# A helical minibinder against a Brachionus PRELI/MSF1 domain-containing protein

The starting design was a 67-residue, three-helix minibinder modelled against a PRELI/MSF1 domain-containing protein from Brachionus, possibly just one domain of it.

Target: MVKEYFGTFTFPFNWDIVVSGFWVKYPNPFSKHVISEDVISRTLTENNVLVSKRLLVKERNFHIPKWAEKYVTFKNVYVIEETYCDANKKTFTSFTRNFSSNSLMTVIEKSVFTVDPNNPNQTICTKQAHIYSPLLFGSGIEQFALKKFKKNADKASQGLQWILEKIQFNKFKGYC

Starting binder: DEELEDLLRRIMEAAKRNGVPESIVREVFGYIVGNDDDGDLSEEELEDIREALKLFLEVAENYRKRQ

The two are predicted to dock like this:
């Protein structure tokens, strides 16, 4: 059985600023486990959609309690991020999928950033994810993973918010 | 926590008896008990971990290697 996540986040910044912040959101204090990001490719389609691919490396076992250390295997998780930026429609879509540790589970995530139709100075992010584990454990591990994904989605939102505030502060300093 | 460590030990023993690969067990342990930040685990998070480990123990105890 696949577990599904759906969440909505609002950023009090216009769409252009949010997309700019997305590209520079690492490092931030809410995502210390993301240890590297590398641009694999960036291409512009015939329809003027910028398609970008990044490789993210995340530390799986960033913090392990001492009582558990001898029972675990330390691994990094490799995630491919593919984004579609359509400046004409002001739609920014991010897809992510882990391509390592798939014997444990696969998490596929889609985030769509659009202008808030009720407030052009705000950006709405809708996030969807599917969580699947091939392990014979019933729904319990997938349900645990869903709770963990929800916490991580909230932290990712806080990280982006932190970066956006930093960008906006630097613009104000630029006027001085 | 002694209770959570005892669960890890019991899962390892059951997995060994029933043919669950050790590498899978150790990776699942890291996922369940790992924290993506440097803060202490909350009471809710510890209970979630305990529940997940109890379910994993049940799965490991009932696992039968298929032919």
């Amino acid at each position: 059985m696949v577990k599904e996540y759906f969440g909505t986040f609002t950023f009090p910044f216009n769409w252009d600023i949010v997309v700019s912040g997305f590209w520079v959101k690492y490092p931030n204090p809410f995502s210390k486990h993301v240890i590297s990001e590398d641009v694999i490719s960036r291409t512009l389609t015939e329809n003027n959609v910028l398609v970008s691919k990044r490789l993210l490396v995340k530390e799986r076992n960033f913090h392990i309690p001492k009582w558990a250390e001898k029972y675990v295997t330390f691994k990094n998780v490799y995630v491919i991020e593919e984004t579609y930026c359509d400046a004409n429609k002001k739609t920014f879509t991010s897809f992510t999928r882990n391509f390592s540790s798939n014997s444990l589970m696969t998490v596929i995530e889609k985030s769509v950033f659009t202008v808030d139709p009720n407030n052009p100075n705000q950006t709405i992010c809708t996030k969807q994810a599917h969580i699947y584990s091939p392990l014979l454990f019933g729904s319990g591990i997938e349900q645990f993973a869903l709770k963990k994904f929800k916490k991580n989605a909230d932290k990712a939102s806080q990280g982006l918010q932190w970066i956006l505030e930093k960008i906006q502060f630097n613009k104000f300093k630029g006027y001085c | 926590d002694e209770e959570l460590e005892d669960l890890l030990r019991r899962i390892m023993e059951a997995a060994k008896r029933n043919g669950v690969p050790e590498s899978i067990v150790r990776e699942v342990f890291g996922y369940i008990v790992g924290n993506d930040d440097d803060g202490d685990l909350s009471e809710e998070e510890l209970e979630d971990i305990r529940e997940a480990l109890k379910l994993f123990l049940e799965v490991a105890e009932n696992y039968r290697k298929r032919q």

The binder's first helix lay against target Trp67 and Tyr71. Its second helix set Tyr31 among target Arg60, Leu104, Met105, Phe144, Ala145 and Lys148. An acidic loop then faced target Lys32, Lys151 and Lys155, and the third helix crossed target Phe144.

The structures, and every judgement of whether binding rose, fell or held, came from computation rather than measurement. Each variant was compared with the parent sequence, the best design up to that point, and its replacements were carried forward only if it did better.

## The helices and their aromatic neighbours

With R9V and E45T, the binder was predicted to hold the target more loosely. Val9 still touched target Tyr71, but Thr45 made a hydrogen bond to target Lys151 where glutamate had made a salt bridge. Binder Glu5 also lost its bridge to target Lys70, so poorer charge pairing was a plausible cause.

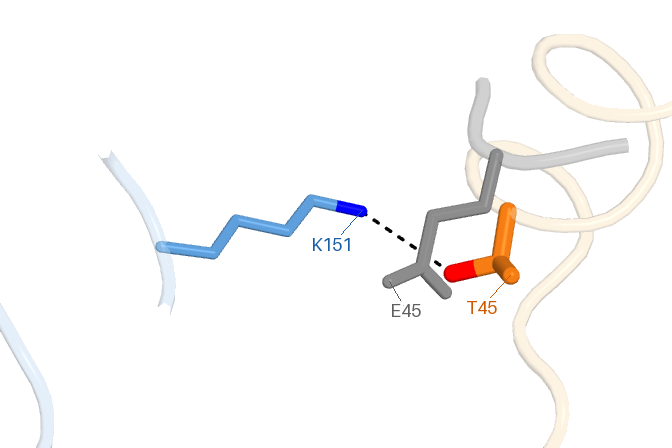
E45T beside target Lys151, with the old side chain in gray, the new one in orange and the target in blue. Each close-up shows one of several predicted models, with close polar atoms joined by dashes; some don't hold up in repeat predictions, and the text doesn't count them.

L8W with Y31L, compared with the parent sequence, produced looser computed binding. Binder Leu8 had touched target Trp67, Ala68 and Tyr71, whereas the bulkier tryptophan reached only Tyr71. Leu31 kept target Leu104 and Met105 and found Ile141, but gave up Arg60, Phe144 and Ala145. Both positions stayed hydrophobic, which suggested that shape mattered too.

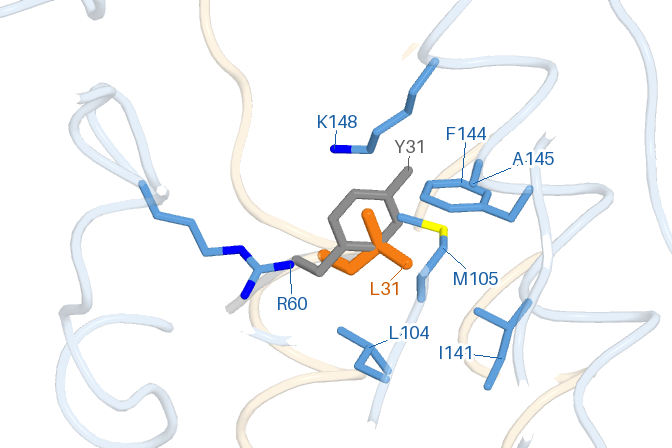
Y31L among target Arg60, Leu104, Met105, Ile141, Phe144, Ala145 and Lys148.

The variant carrying L8Y and F29H looked like a large step backward in the predictions. Tyr8 kept leucine's partners, and His29 even added a hydrogen bond to the backbone of target Tyr71. Despite some losses elsewhere, the contacts did not explain so large a drop; crowding or the burial of polar groups may have contributed.

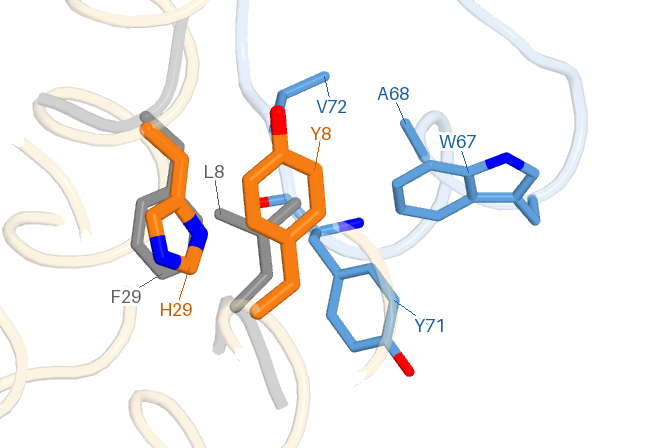
L8Y and F29H beside target Trp67, Ala68, Tyr71 and Val72.

I24L with Y31N appeared to compromise modelled binding. Leu24 gained a firmer contact with target Leu135. Asn31 preserved the backbone hydrogen bond to target Lys148 but otherwise met only Leu104. A short amide probably could not cover the surface that the tyrosine ring had spanned.

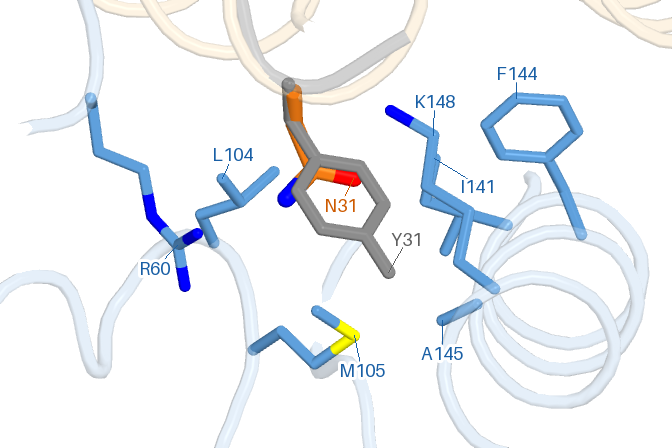
Y31N with target Arg60, Leu104, Met105, Phe144 and Lys148.

With R26A and D48A, a looser hold on the target was predicted. Binder Arg26 had hydrogen-bonded to the backbone of target Lys70 and leaned on Tyr71; alanine lost both, though it gained a backbone hydrogen bond with target Thr73. Ala48 stayed against target Phe144 but could not pair with Lys147. Either truncation could have been responsible.

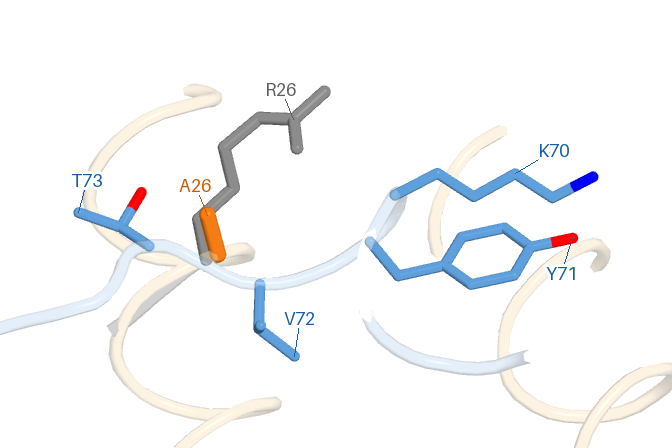
R26A beside target Lys70, Tyr71, Val72 and Thr73.

Y31D with E45V produced far looser predicted binding than the parent sequence. Asp31 formed a salt bridge with target Arg60 but abandoned Leu104, Met105, Phe144 and Ala145, while Val45 lost the bridge to target Lys151. Placing a charge beside a hydrophobic patch tends to be costly, and the new ion pair apparently did not repay these losses.

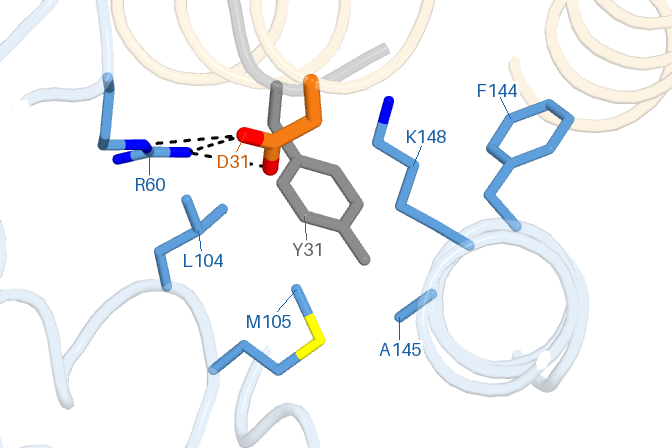
Y31D among target Arg60, Leu104, Met105, Phe144, Ala145 and Lys148.

## The acidic loop and the target's lysines

The G34V and D36Y variant looked like a step backward in the model. Val34 touched target Arg60 but lost glycine's backbone hydrogen bond to target Lys148. Tyr36 left target His33 and Asn152 for Pro65, and took over from binder Asn35 the backbone pairing with target His63. The loop seemed to have shifted, perhaps because valine disfavoured a conformation open to glycine.

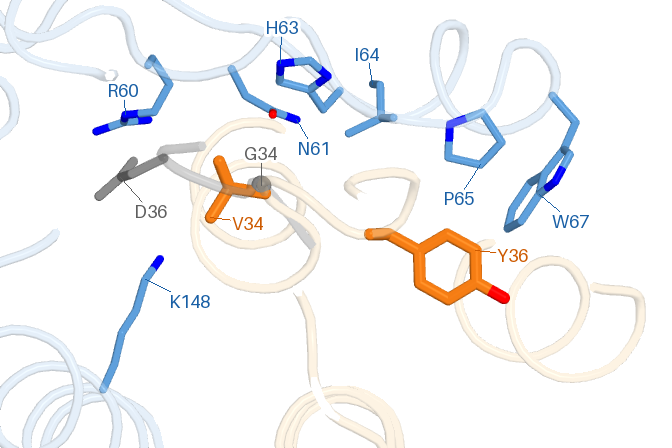
G34V and D36Y near target Arg60, His63, Pro65 and Lys148, with the old binder laid onto the new pose.

N35S with G39E appeared to boost predicted binding, and both entered the parent sequence. Ser35 kept the backbone hydrogen bond with target His63. Gly39 had hardly reached the target, whereas Glu39 formed a salt bridge with its Lys155. Binder Glu44 also paired with target Lys147, and binder Leu55 met target Ile141. Better charge complementarity was the likely explanation, although neither replacement was tried alone.

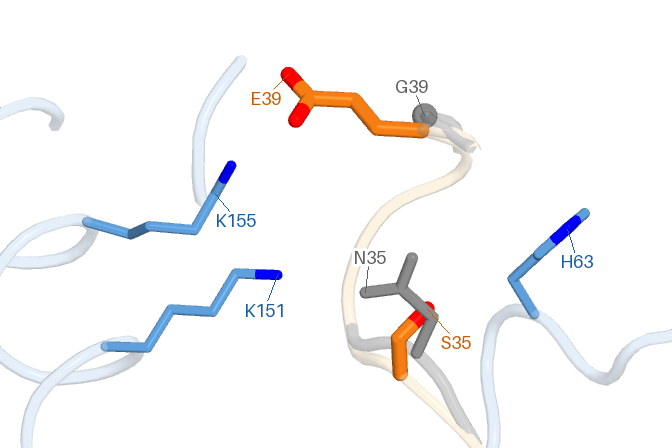
N35S and G39E with target His63, Lys151 and Lys155.

With E5F and D37Y, the binder was expected to bind much like the new parent sequence, which was retained. Phe5 lay against target Lys70 and Tyr71 without glutamate's polar bonds. Tyr37 exchanged a salt bridge to target Lys155 for contact with His33, Lys151 and Lys155 and a hydrogen bond to Asn152. The added surface may have offset the lost charges.

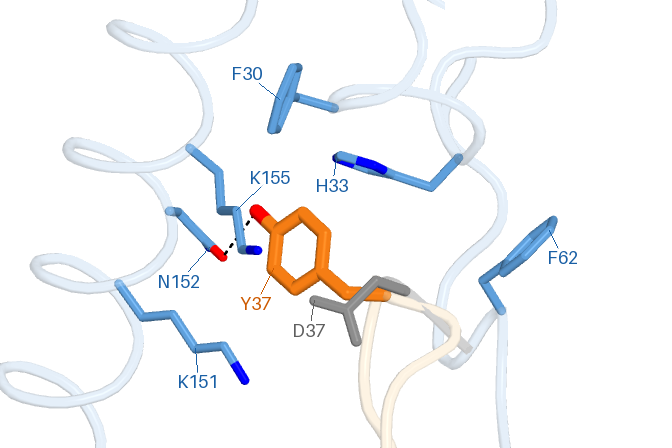
D37Y among target His33, Lys151, Asn152 and Lys155.

E27D with D48N, set against the parent sequence, gave looser computed binding. The shorter Asp27 still paired with target Lys75 and added Arg60, but lost the hydrogen bond to target Ser101. Neutral Asn48 lost its bridge to target Lys147, as did binder Glu44. Together with the earlier alanine, this hinted that position 48 benefited from a negative charge.

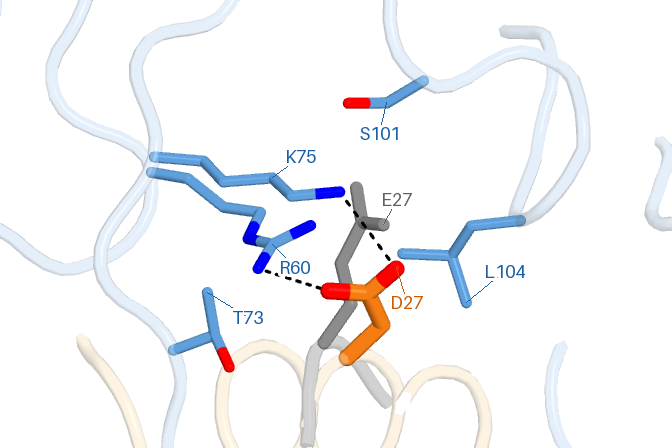
E27D beside target Arg60, Lys75, Ser101 and Leu104.

The D37V and V59N variant looked like a setback in the predictions. Val37 gave up the salt bridge to target Lys155 and, unlike tyrosine, gained only glancing contacts in return. Asn59 brought a polar amide against target Phe137, where valine had been largely clear of the target. Either could have been a poor exchange.

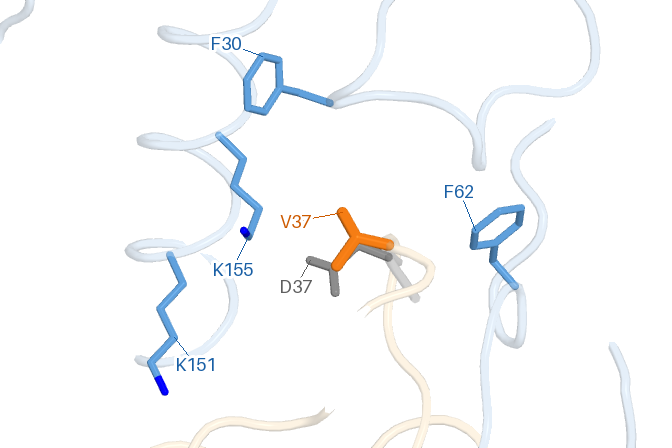
D37V with target Phe30, Phe62, Lys151 and Lys155.

## The hydrophobic contacts and their margins

I32L with L55I appeared to compromise modelled binding severely. Leu32 still touched target Phe144, while position 55 moved from target Gly140 and Ile141 to Phe137. These modest shifts did not account for the size of the loss. The two residue types differ only in branching, so one or both sites may have needed a precise fit, possibly within the binder itself.

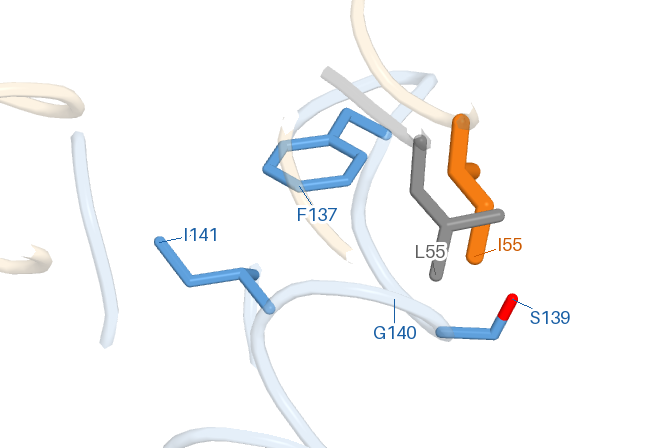
L55I near target Phe137, Ser139, Gly140 and Ile141.

With V20L and F29I, the binder was predicted to hold the target more tightly, and both joined the parent sequence. Leu20 merely grazed target Leu135, and Ile29 touched target Tyr71 as phenylalanine had. The clearer gains lay elsewhere: binder Met12 met target Tyr71, and binder Val33 met target Trp67 and Ala68. A smaller hydrophobe at 29 may have let these residues settle closer, though Leu20 could also have contributed.

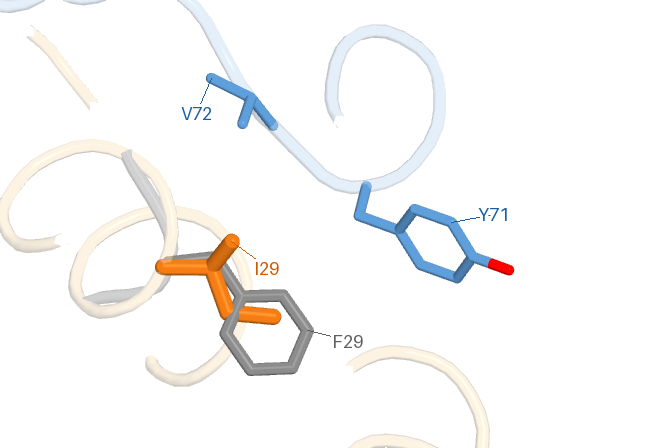
F29I beside target Tyr71 and Val72.

E5W with A52N produced looser predicted binding than this parent sequence. Trp5 rested on target Lys70 and Tyr71 without the salt bridge, much as phenylalanine had in a neutral variant. That cast some suspicion on Asn52, which put a larger, polar group against target Phe144, although tryptophan's bulk could not be excluded.

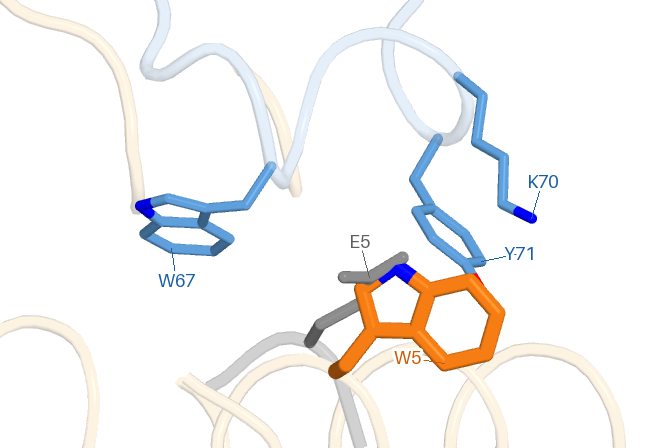
E5W beside target Trp67, Lys70 and Tyr71.

The I24R and D36V variant looked like a wash computationally, so the parent sequence stood. Arg24 reached target Leu135, which isoleucine had only brushed. Val36 stayed against target His33 and Asn152 but lost the hydrogen bond to the latter. That bond seemed dispensable, unless the two replacements offset each other.

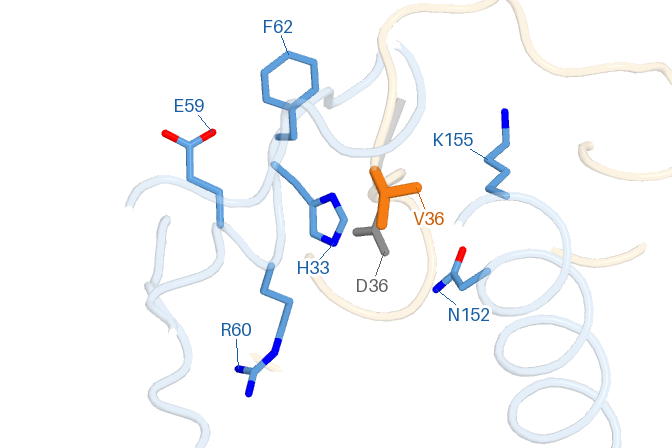
D36V with target His33, Phe62, Asn152 and Lys155.

## The whole interface

The best design carried V20L, F29I, N35S and G39E. It was predicted to bind far better than the starting design, and its interface was modelled with confidence.

Final binder: DEELEDLLRRIMEAAKRNGLPESIVREVIGYIVGSDDDEDLSEEELEDIREALKLFLEVAENYRKRQ

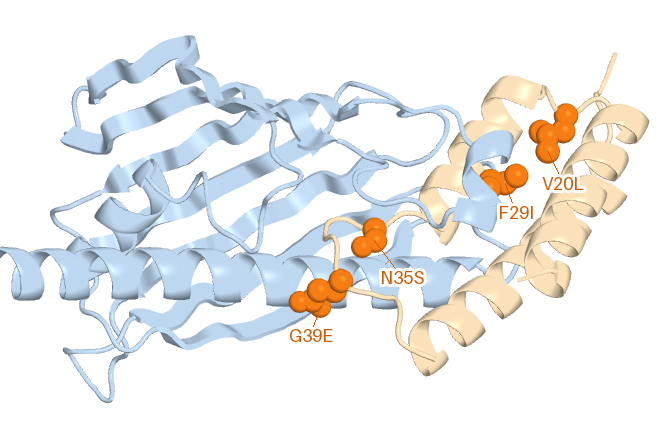
The final complex, with the target in pale blue, the binder in pale orange and the side chains that differ from the start as orange spheres.

Because replacements came in pairs, the preferences of single positions remained inferences. The predictions favored tyrosine at binder position 31, spanning target Leu104, Met105 and Phe144, with nonpolar Ile32, Ala52 and Leu55 nearby on the binder. Against target Trp67 and Tyr71, they favored moderately sized hydrophobic side chains: binder Leu8, Met12, Ile29 and Val33, with Arg26 alongside.

Around these patches, they favored acids facing the target's lysines: binder Glu27 for Lys75, Glu39 for Lys155, Glu44 and Asp48 for Lys147, and Glu45 for Lys151. Binder positions 5, 24, 36 and 37 allowed some latitude. The predictions argued against shrinking Tyr31, putting aromatics at 8, replacing Gly34 with valine, swapping the branching at 32 and 55, bringing polar groups against the target's aromatic rings, or removing a salt bridge without a compensating contact.